# Reshaping a minibinder against a phosphate-binding protein

Target, a phosphate ABC transporter substrate-binding protein from Gammaproteobacteria: MIRELKTLLLLSVMLSSFSPLAMAEGYSVIVHPSNSAEFDKGTVERIFLSKEKTFTNGQPAVPIEIQQPSTHRDYFQETIIRKTDSQVRSYWAMLMFSGKGTPPKEVASEAEVLELISKNPNTLGYIPSDMVTANVKVVLSF

Starting minibinder, 90 residues: MESREERRRRKRELAERKLPALRYAFRGNDDPDEEVYKLIREAFHRVVPDIDLEDFFDELREVVRENRDDDGDDEILRFLRYFKRKARRR

The two are predicted to dock like this:
Amino acid sequence: MIRELKTLLLLSVMLSSFSPLAMAEGYSVIVHPSNSAEFDKGTVERIFLSKEKTFTNGQPAVPIEIQQPSTHRDYFQETIIRKTDSQVRSYWAMLMFSGKGTPPKEVASEAEVLELISKNPNTLGYIPSDMVTANVKVVLSF
Amino acid sequence: MESREERRRRKRELAERKLPALRYAFRGNDDPDEEVYKLIREAFHRVVPDIDLEDFFDELREVVRENRDDDGDDEILRFLRYFKRKARRR
């Protein structure tokens, strides 16, 4: 009886140490549900930096950025783009100065990202994973 | 066909057109990467090969002073003084 109780307590402790929330990644890259392209971190980075202008399916790619200040944007830039905000600004300043590109369209909120992407087949963006709805398709978690 | 006054106006219009790129670089509270000074100089010669760089930066500095918008423009003026000193030594 006492040994069986100790065994049940140990099993209970081991079961309670599993937390599905601790294994969930906090952000999702989203696209329109009709988008059949393939994605990885490198593809997302290249599209956001205008190094790739199309998805892997050949359709035009239109990245949507979140306006600064934003801790969500900071995390995306550090994790996916692998640049500090100063480095991202310098990158775009040089492209703008030389006439070789302009930065992505910026929106003020994650809700606007959702709205644009749900209605525009060629857009991609990122939001916290807990804001994802059925109106968009998740293609990458980070 | 282009007079001296028309060429000066073209330099001014070019300076006004390039100012947004500099303002974008200085949107934060910190200076852009130091390599930006070198890269802008090299890119300028490719984009505007027939305009003296020092004269262009003088026009750009006047455009910034006349259209002062925010604290980031102080950093642009500091950046342009750095370029002027470097150009003079060349």

The site is a mostly helical stretch of the target. It offers polar S86, Q87, R89 and S90, then hydrophobic W92, A93, M94, M96 and F97, with P103 and E106 in a nearby loop. The binder meets it mainly through helices 1 and 2 and the loop between them.

None of these binders has been made or assayed; all structures and binding effects are computed. Each variant is compared with the parent sequence, the best design so far, and its changes carry forward only if predicted binding improves.

## Variant 1: I40→L/V48→I

Binder I40 in helix 2 rests against target F97, while loop residue V48 has no lasting contact. What comes of exchanging both for similar hydrophobic residues?

Prediction: Binding is expected to stay about the same. L40 leaves target F97 and I48 only grazes it, but binder A43 and V47 now lie against the ring, which may compensate.

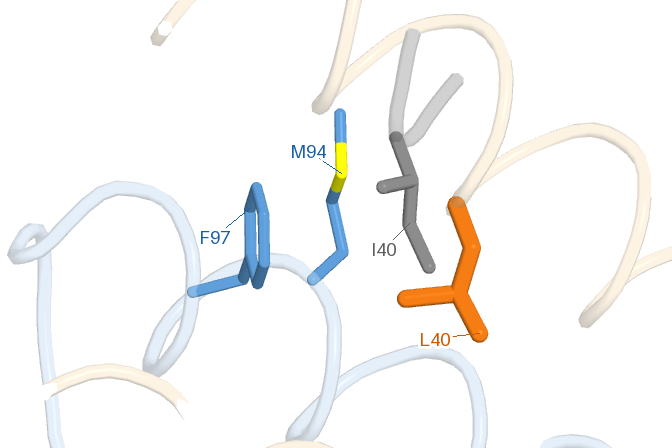
I40→L near target M94 and F97, with the old side chain gray, the new one orange and target residues blue. The close-ups each come from a single predicted structure, whose polar contacts are dashed; the description keeps to bonds found in a majority of the models.

## Variant 2: Y24→K/A25→F

In helix 1, binder Y24 nestles among target R89, W92, M96 and P103, and the backbone of A25 hydrogen-bonds to R89. How do lysine and phenylalanine fare here?

Prediction: Predicted binding is much weaker, and the binder has no reliable placement. Lysine probably suits this largely hydrophobic niche poorly, bringing a positive charge beside target R89, while phenylalanine may crowd the backbone bond.

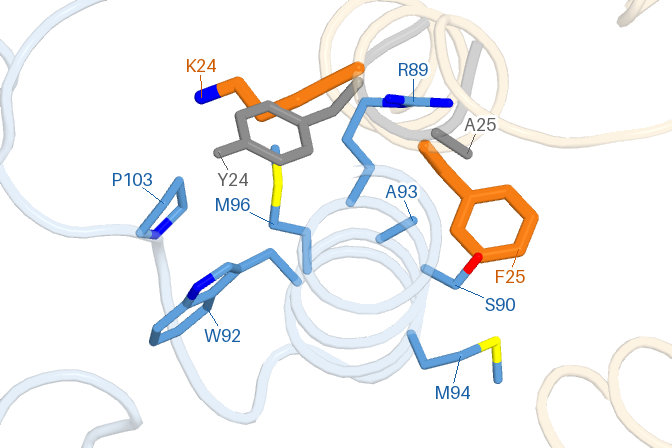
Y24→K/A25→F overlaid on the parent's pose, near target R89, W92, M96 and P103.

## Variant 3: V36→T/A43→V

In helix 2, binder V36 brushes target S90, and A43 brushes target M94, F97 and S98. What happens when the first gains a hydroxyl and the second grows?

Prediction: Binding is predicted to be weaker, with an uncertain pose. Threonine and valine both favor helices less than the residues they replace, so helix 2 may suffer, but no contacts are available to explain the result.

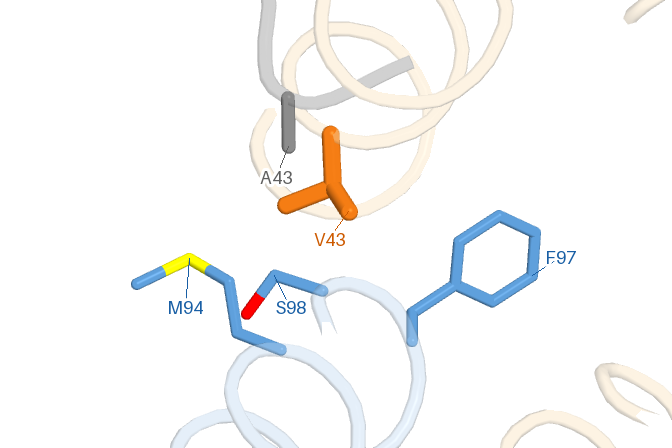
A43→V beside target M94, F97 and S98.

## Variant 4: D31→Y/A43→I

Binder loop residue D31 just reaches target S86, and A43 lightly meets target M94, F97 and S98. What do larger side chains do at both?

Prediction: This pair gives weaker predicted binding. I43 settles against target M94, but Y31 finds no regular partner, and binder I40 and V47 lose target F97 and S98, respectively. The losses may outweigh the gain, though either change could cause them.

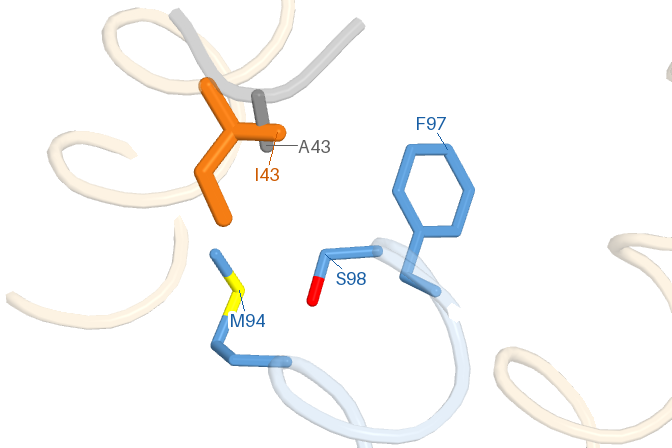
A43→I with target M94, F97 and S98.

## Variant 5: K18→Q/R27→K

Binder K18 in helix 1 lies along target F97 and hydrogen-bonds to its backbone. Loop residue R27 forms a salt bridge with target E106. How do these polar replacements behave?

Prediction: The modelled binding is far weaker, and no dependable pose emerges. Lysine keeps arginine's charge but is shorter and may bridge to target E106 less well. Glutamine may also offer target F97 too little hydrophobic surface.

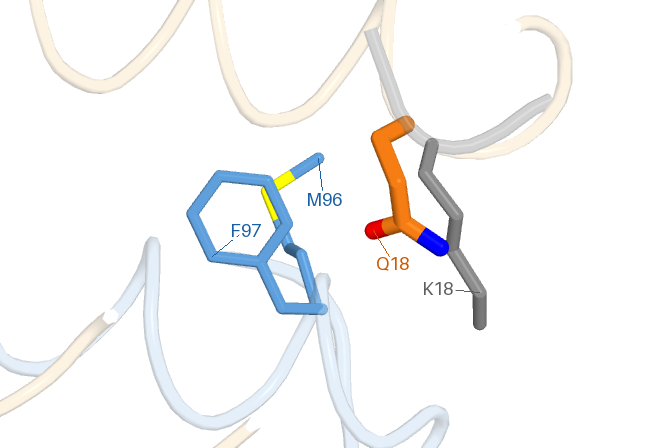
K18→Q next to target M96 and F97.

## Variant 6: Y24→Q/A25→D

Binder Y24 contacts target R89, W92, M96 and P103, while A25 bonds to R89 through its backbone. What if they become an amide and an acid?

Prediction: Predicted binding becomes much weaker, leaving the binder's position unresolved. Aspartate could in principle pair with target R89, but it favors helices poorly, and glutamine lacks tyrosine's broad face. As in variant 2, losing the ring is a plausible cause, although position 25 changes too.

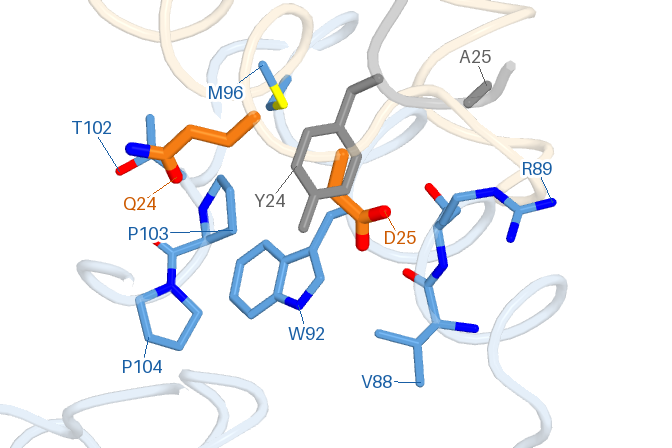
Y24→Q/A25→D superimposed on the parent's pose, with target R89, W92, M96 and P103.

## Variant 7: A21→R/D33→A

Binder A21 in helix 1 sits against target A93, M96 and F97. D33 in helix 2 has a backbone hydrogen bond to target S90. What follows from enlarging one and trimming the other?

Prediction: Much weaker binding is predicted, without a trustworthy pose. A long, charged arginine probably cannot fit where alanine meets the target helix so closely. Removing D33's side chain may also unsettle the start of helix 2.

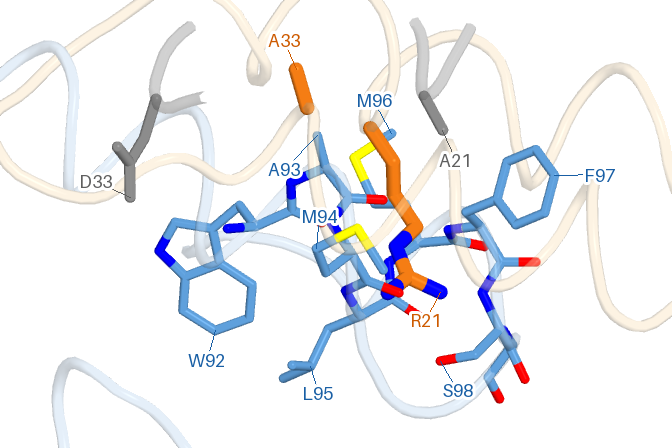
A21→R/D33→A placed on the parent's pose, near target A93, M96 and F97.

## Variant 8: K18→M/P20→A

In helix 1, binder K18 contacts both the ring and backbone of target F97, and P20 skims target M96. What is the effect of methionine and alanine?

Prediction: Predicted binding is stronger, and this becomes the parent sequence. M18 stays against target F97, while binder R17 joins it and takes over the backbone hydrogen bond. A20 still only skims target M96. Binder A21 loses M96, and I40 and F44 leave F97 as V47 arrives. Methionine plausibly suits the ring, and removing proline may steady the helix.

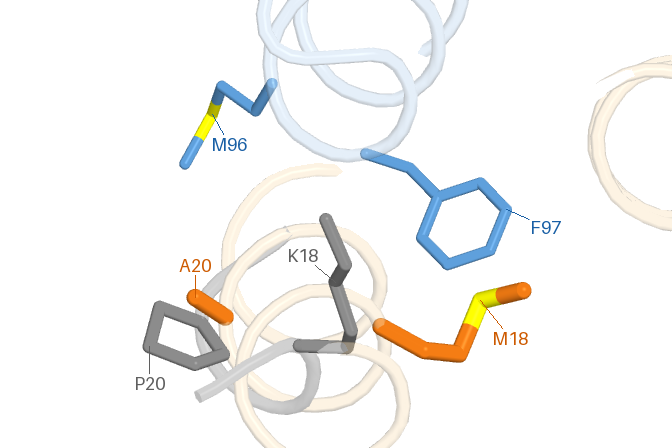
K18→M/P20→A alongside target M96 and F97.

## Variant 9: E35→R/F56→L

Binder E35 in helix 2 grazes target Q87 and S90, and F56 in helix 3 now has no consistent contact. How does a charge reversal combine with a smaller hydrophobic residue?

Prediction: The computed binding is weaker. Neither new residue holds the target, and binder V47 loses target F97. Arginine may be unwelcome near target R89, or leucine may alter the binder's core; the contacts do not settle it.

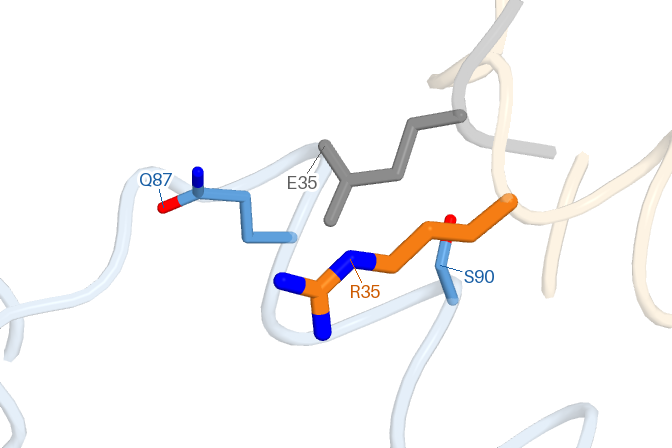
E35→R near target Q87 and S90.

## Variant 10: P32→A/L39→F

In helix 2, binder P32 stays clear of the target, while L39 leans on target S90 and M94. What do alanine and phenylalanine bring?

Prediction: They give stronger predicted binding and both enter the parent sequence. F39 spans target A93, M94 and F97. A32 makes no lasting contact, but binder E35 now meets target S86 and forms a backbone hydrogen bond with S90. The gain could come from wider hydrophobic coverage or from a repositioned start of helix 2.

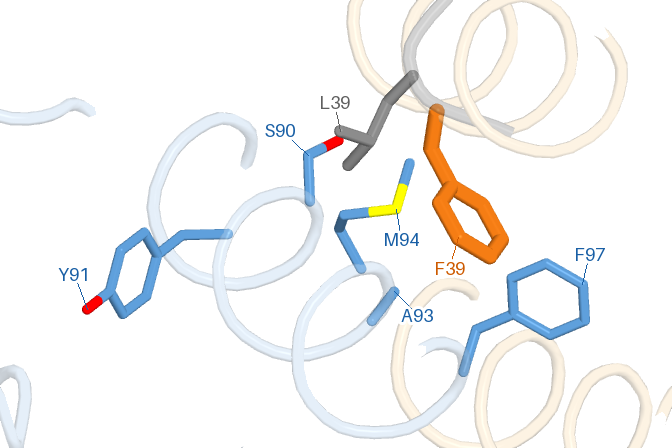
L39→F among target S90, Y91, A93, M94 and F97.

## Variant 11: F39→L/V48→A

Binder F39 covers target A93, M94 and F97, and loop residue V48 now touches F97 too. What happens when both shrink?

Prediction: Predicted binding is essentially unchanged, so the parent stays. L39 contacts target S90, A93 and M94, while A48 loses touch. Binder F56 reaches target F97 and D30 pairs with target R89, perhaps offsetting contacts lost by binder D33 and E35. Position 39 apparently does not need a ring.

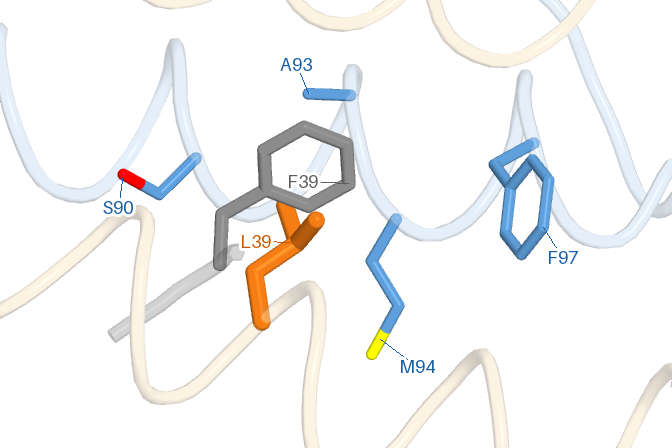
F39→L with target S90, A93, M94 and F97.

## Variant 12: K38→A/F39→L

Binder K38 in helix 2 has no regular target partner, whereas F39 meets target A93, M94 and F97. How does leucine fare with an alanine next door?

Prediction: Here predicted binding is weaker. L39 contacts only target S90, and binder E35 loses target S86, Q87 and S90, although binder F44 and F56 reach target F97. Since variant 11 tolerates leucine, losing K38 may be what shifts the helix.

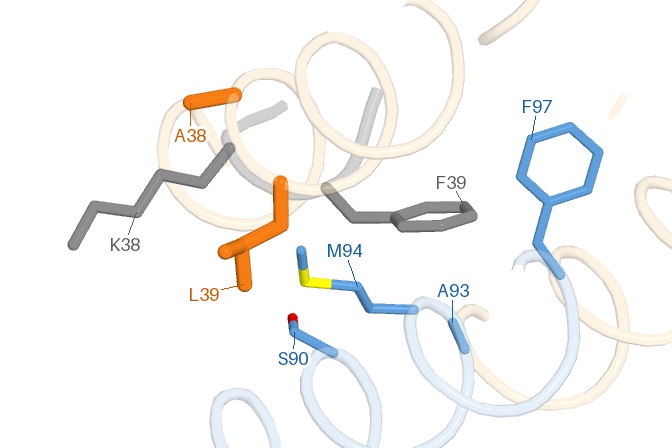
K38→A/F39→L near target S90, A93, M94 and F97.

## Variant 13: A43→I/A87→V

Binder A43 now sits against target M94 and F97, while binder A87 in helix 4 is off the interface. What does branching both side chains do?

Prediction: Binding is predicted to be stronger, and both changes are kept. I43 holds the same partners, plausibly filling the space better, and V87 makes no contact. Binder R27 and D30 engage target R89, though D30 also nears the like-charged target D85. Binder D33 and E35 lose hydrogen bonds, and F39 leaves target F97. The contrast with variant 4 suggests that isoleucine's value depends on the accompanying sequence.

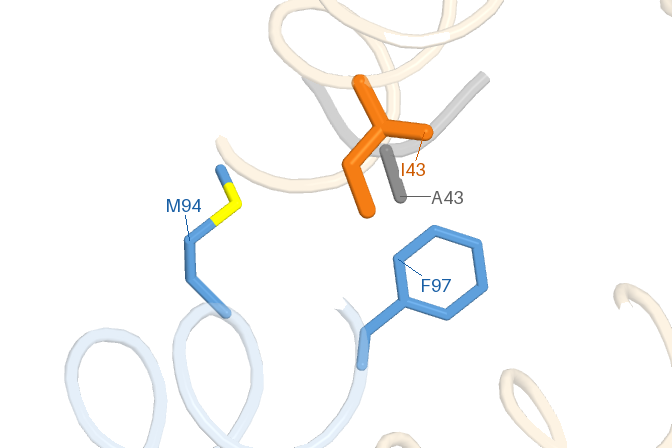
A43→I beside target M94 and F97.

## Variant 14: E42→Y/I43→F

In helix 2, binder E42 lies against target M94, and I43 against both M94 and F97. How does this patch respond to aromatic rings?

Prediction: Predicted binding is far weaker. Y42 only brushes target M94, F43 shifts to target F97 and S98, and binder R27 stops leaning on target R89. The rings may be too bulky to sit closely around the methionine.

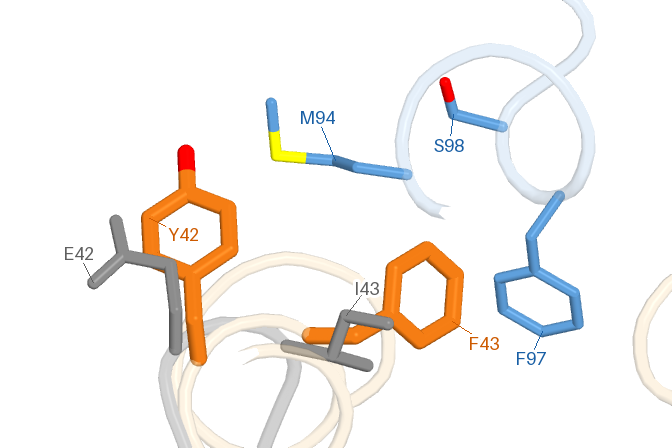
E42→Y/I43→F with target M94, F97 and S98.

## Variant 15: Y24→W/F39→Y

Binder Y24 fits among target R89, W92, M96 and P103, and F39 rests on target A93 and M94. What if both become different aromatics?

Prediction: The result is much weaker predicted binding and no credible pose. Tryptophan may overfill the tyrosine's niche, or the hydroxyl of Y39 may be buried without a partner. Keeping both positions aromatic does not seem to be enough.

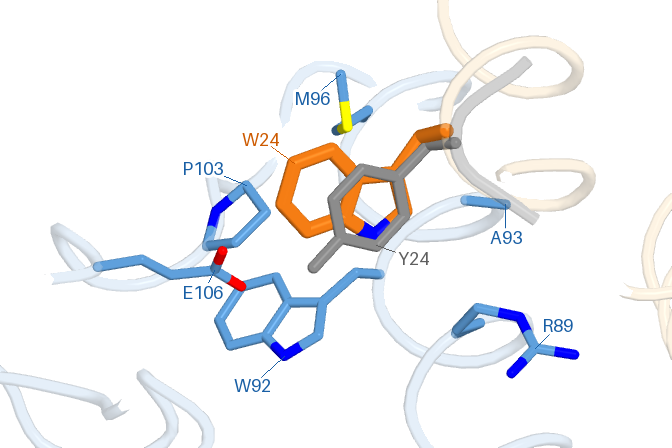
Y24→W near target R89, W92, M96 and P103.

## Variant 16: R17→V/R27→D

Binder R17 in helix 1 lies along target F97 and bonds to its backbone. R27 in the loop touches target R89 and pairs with E106. What comes of replacing both arginines?

Prediction: Modelled binding is much weaker, and the binder cannot be placed with confidence. Valine's side chain cannot donate the hydrogen bond, and aspartate would repel target E106, so both changes probably hurt.

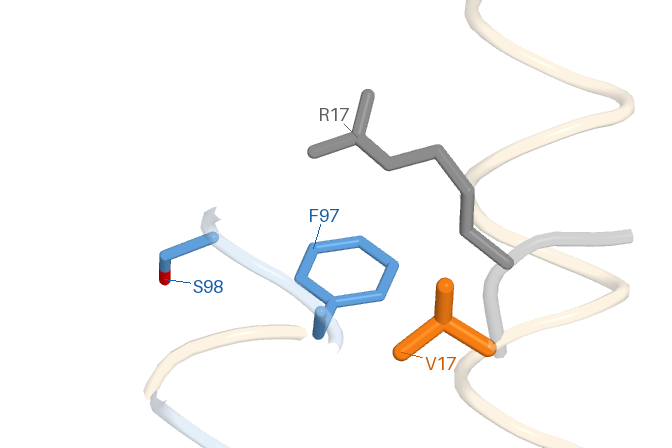
R17→V overlaid on the parent's pose, beside target F97 and S98.

## Variant 17: F39→L/V64→I

Binder F39 contacts target A93 and M94, while V64 in helix 3 stays off the target. How do leucine and isoleucine perform in this parent?

Prediction: Stronger binding is predicted, making this the parent sequence. L39 keeps both partners and I64 makes no target contact. Binder E35 regains its backbone bond to target S90, and V47 meets target M94 and F97. With I43 present, leucine may let helix 2 sit closer, though I64 could also help from within the fold.

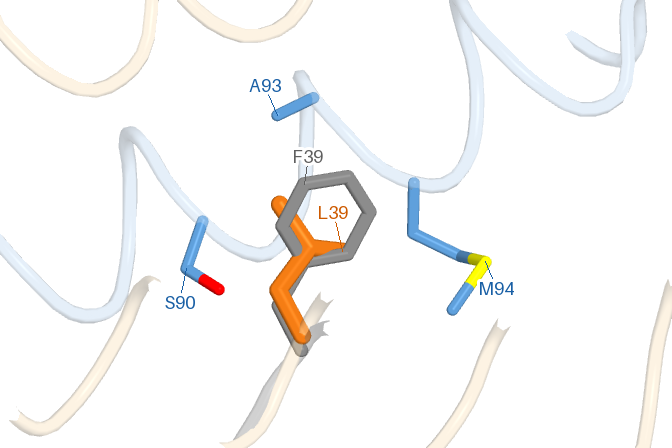
F39→L against target S90, A93 and M94.

## Variant 18: L14→F/I43→L

Binder L14 in helix 1 touches target F97, and I43 touches target M94 and F97. What do these hydrophobic exchanges do?

Prediction: Predicted binding turns out far weaker. F14 only grazes target F97. L43 keeps its partners, but binder V47 loses target M94, while D33 gains a hydrogen bond to target S86. Side-chain shape probably matters around F97, although these modest shifts do not fully explain so large a drop.

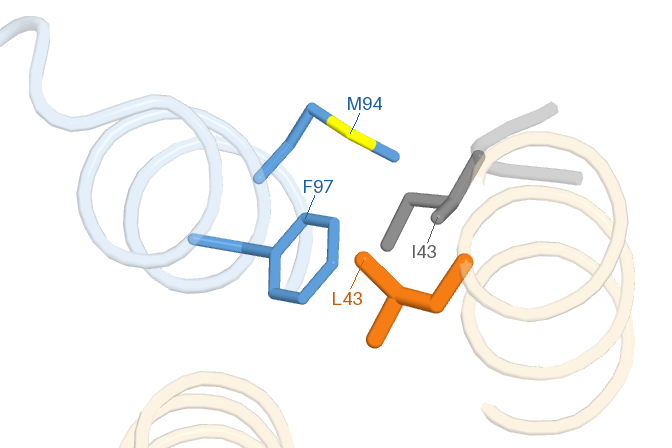
I43→L next to target M94 and F97.

## Variant 19: L14→Y/E35→L

Binder L14 rests on target F97. E35 contacts target S86 and Q87 and has a backbone bond to S90. What happens with tyrosine and leucine?

Prediction: Binding is computed to be much weaker. Y14 still meets target F97, but binder R17 loses its hydrogen bond there, and E42 leaves target M94. L35 only skims target S86, R89 and S90. A ring at 14 may displace R17, and leucine probably suits the polar patch poorly.

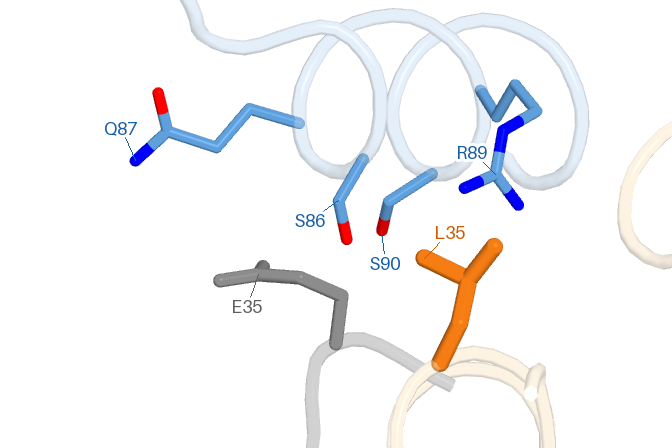
E35→L near target S86, Q87, R89 and S90.

## The resulting design

The best design is variant 17: MESREERRRRKRELAERMLAALRYAFRGNDDADEEVYKLIREIFHRVVPDIDLEDFFDELREVIRENRDDDGDDEILRFLRYFKRKVRRR

It carries K18→M/P20→A/P32→A/A43→I/V64→I/A87→V, with position 39 back at leucine. Its predicted binding is much stronger than the starting design's, and its interface is modelled with confidence.

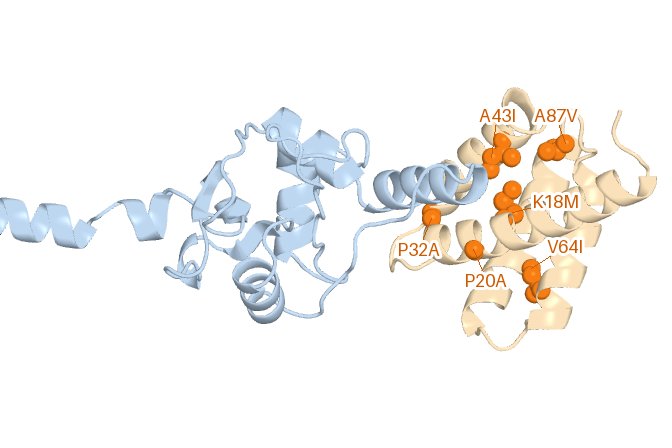
The final complex, with the target pale blue, the binder pale orange and side chains that differ from the start as orange spheres.

## What this target wants from a binder

Because the changes come in pairs, single-position preferences are inferences. The predictions favor surrounding target F97 and M94 with well-fitted aliphatic side chains: binder L14, M18, L39, I43, V47 and V48. Phenylalanine can also serve at 39. They favor a small residue at binder position 21 against target A93, and tyrosine at 24 among target R89, W92, M96 and P103, followed by alanine at 25.

Around this core, the predictions favor polar anchors: binder R17 for the backbone of target F97, R27 for target E106, D30 for target R89, and E35 beside target S86, Q87 and S90.

They argue against replacing binder Y24, R17, R27 or E35, against bulk at 21 or 25, and against rings at 14, 42 or 43. Even similar side chains, such as lysine at 27 or leucine at 43, appear in variants with much weaker predicted binding.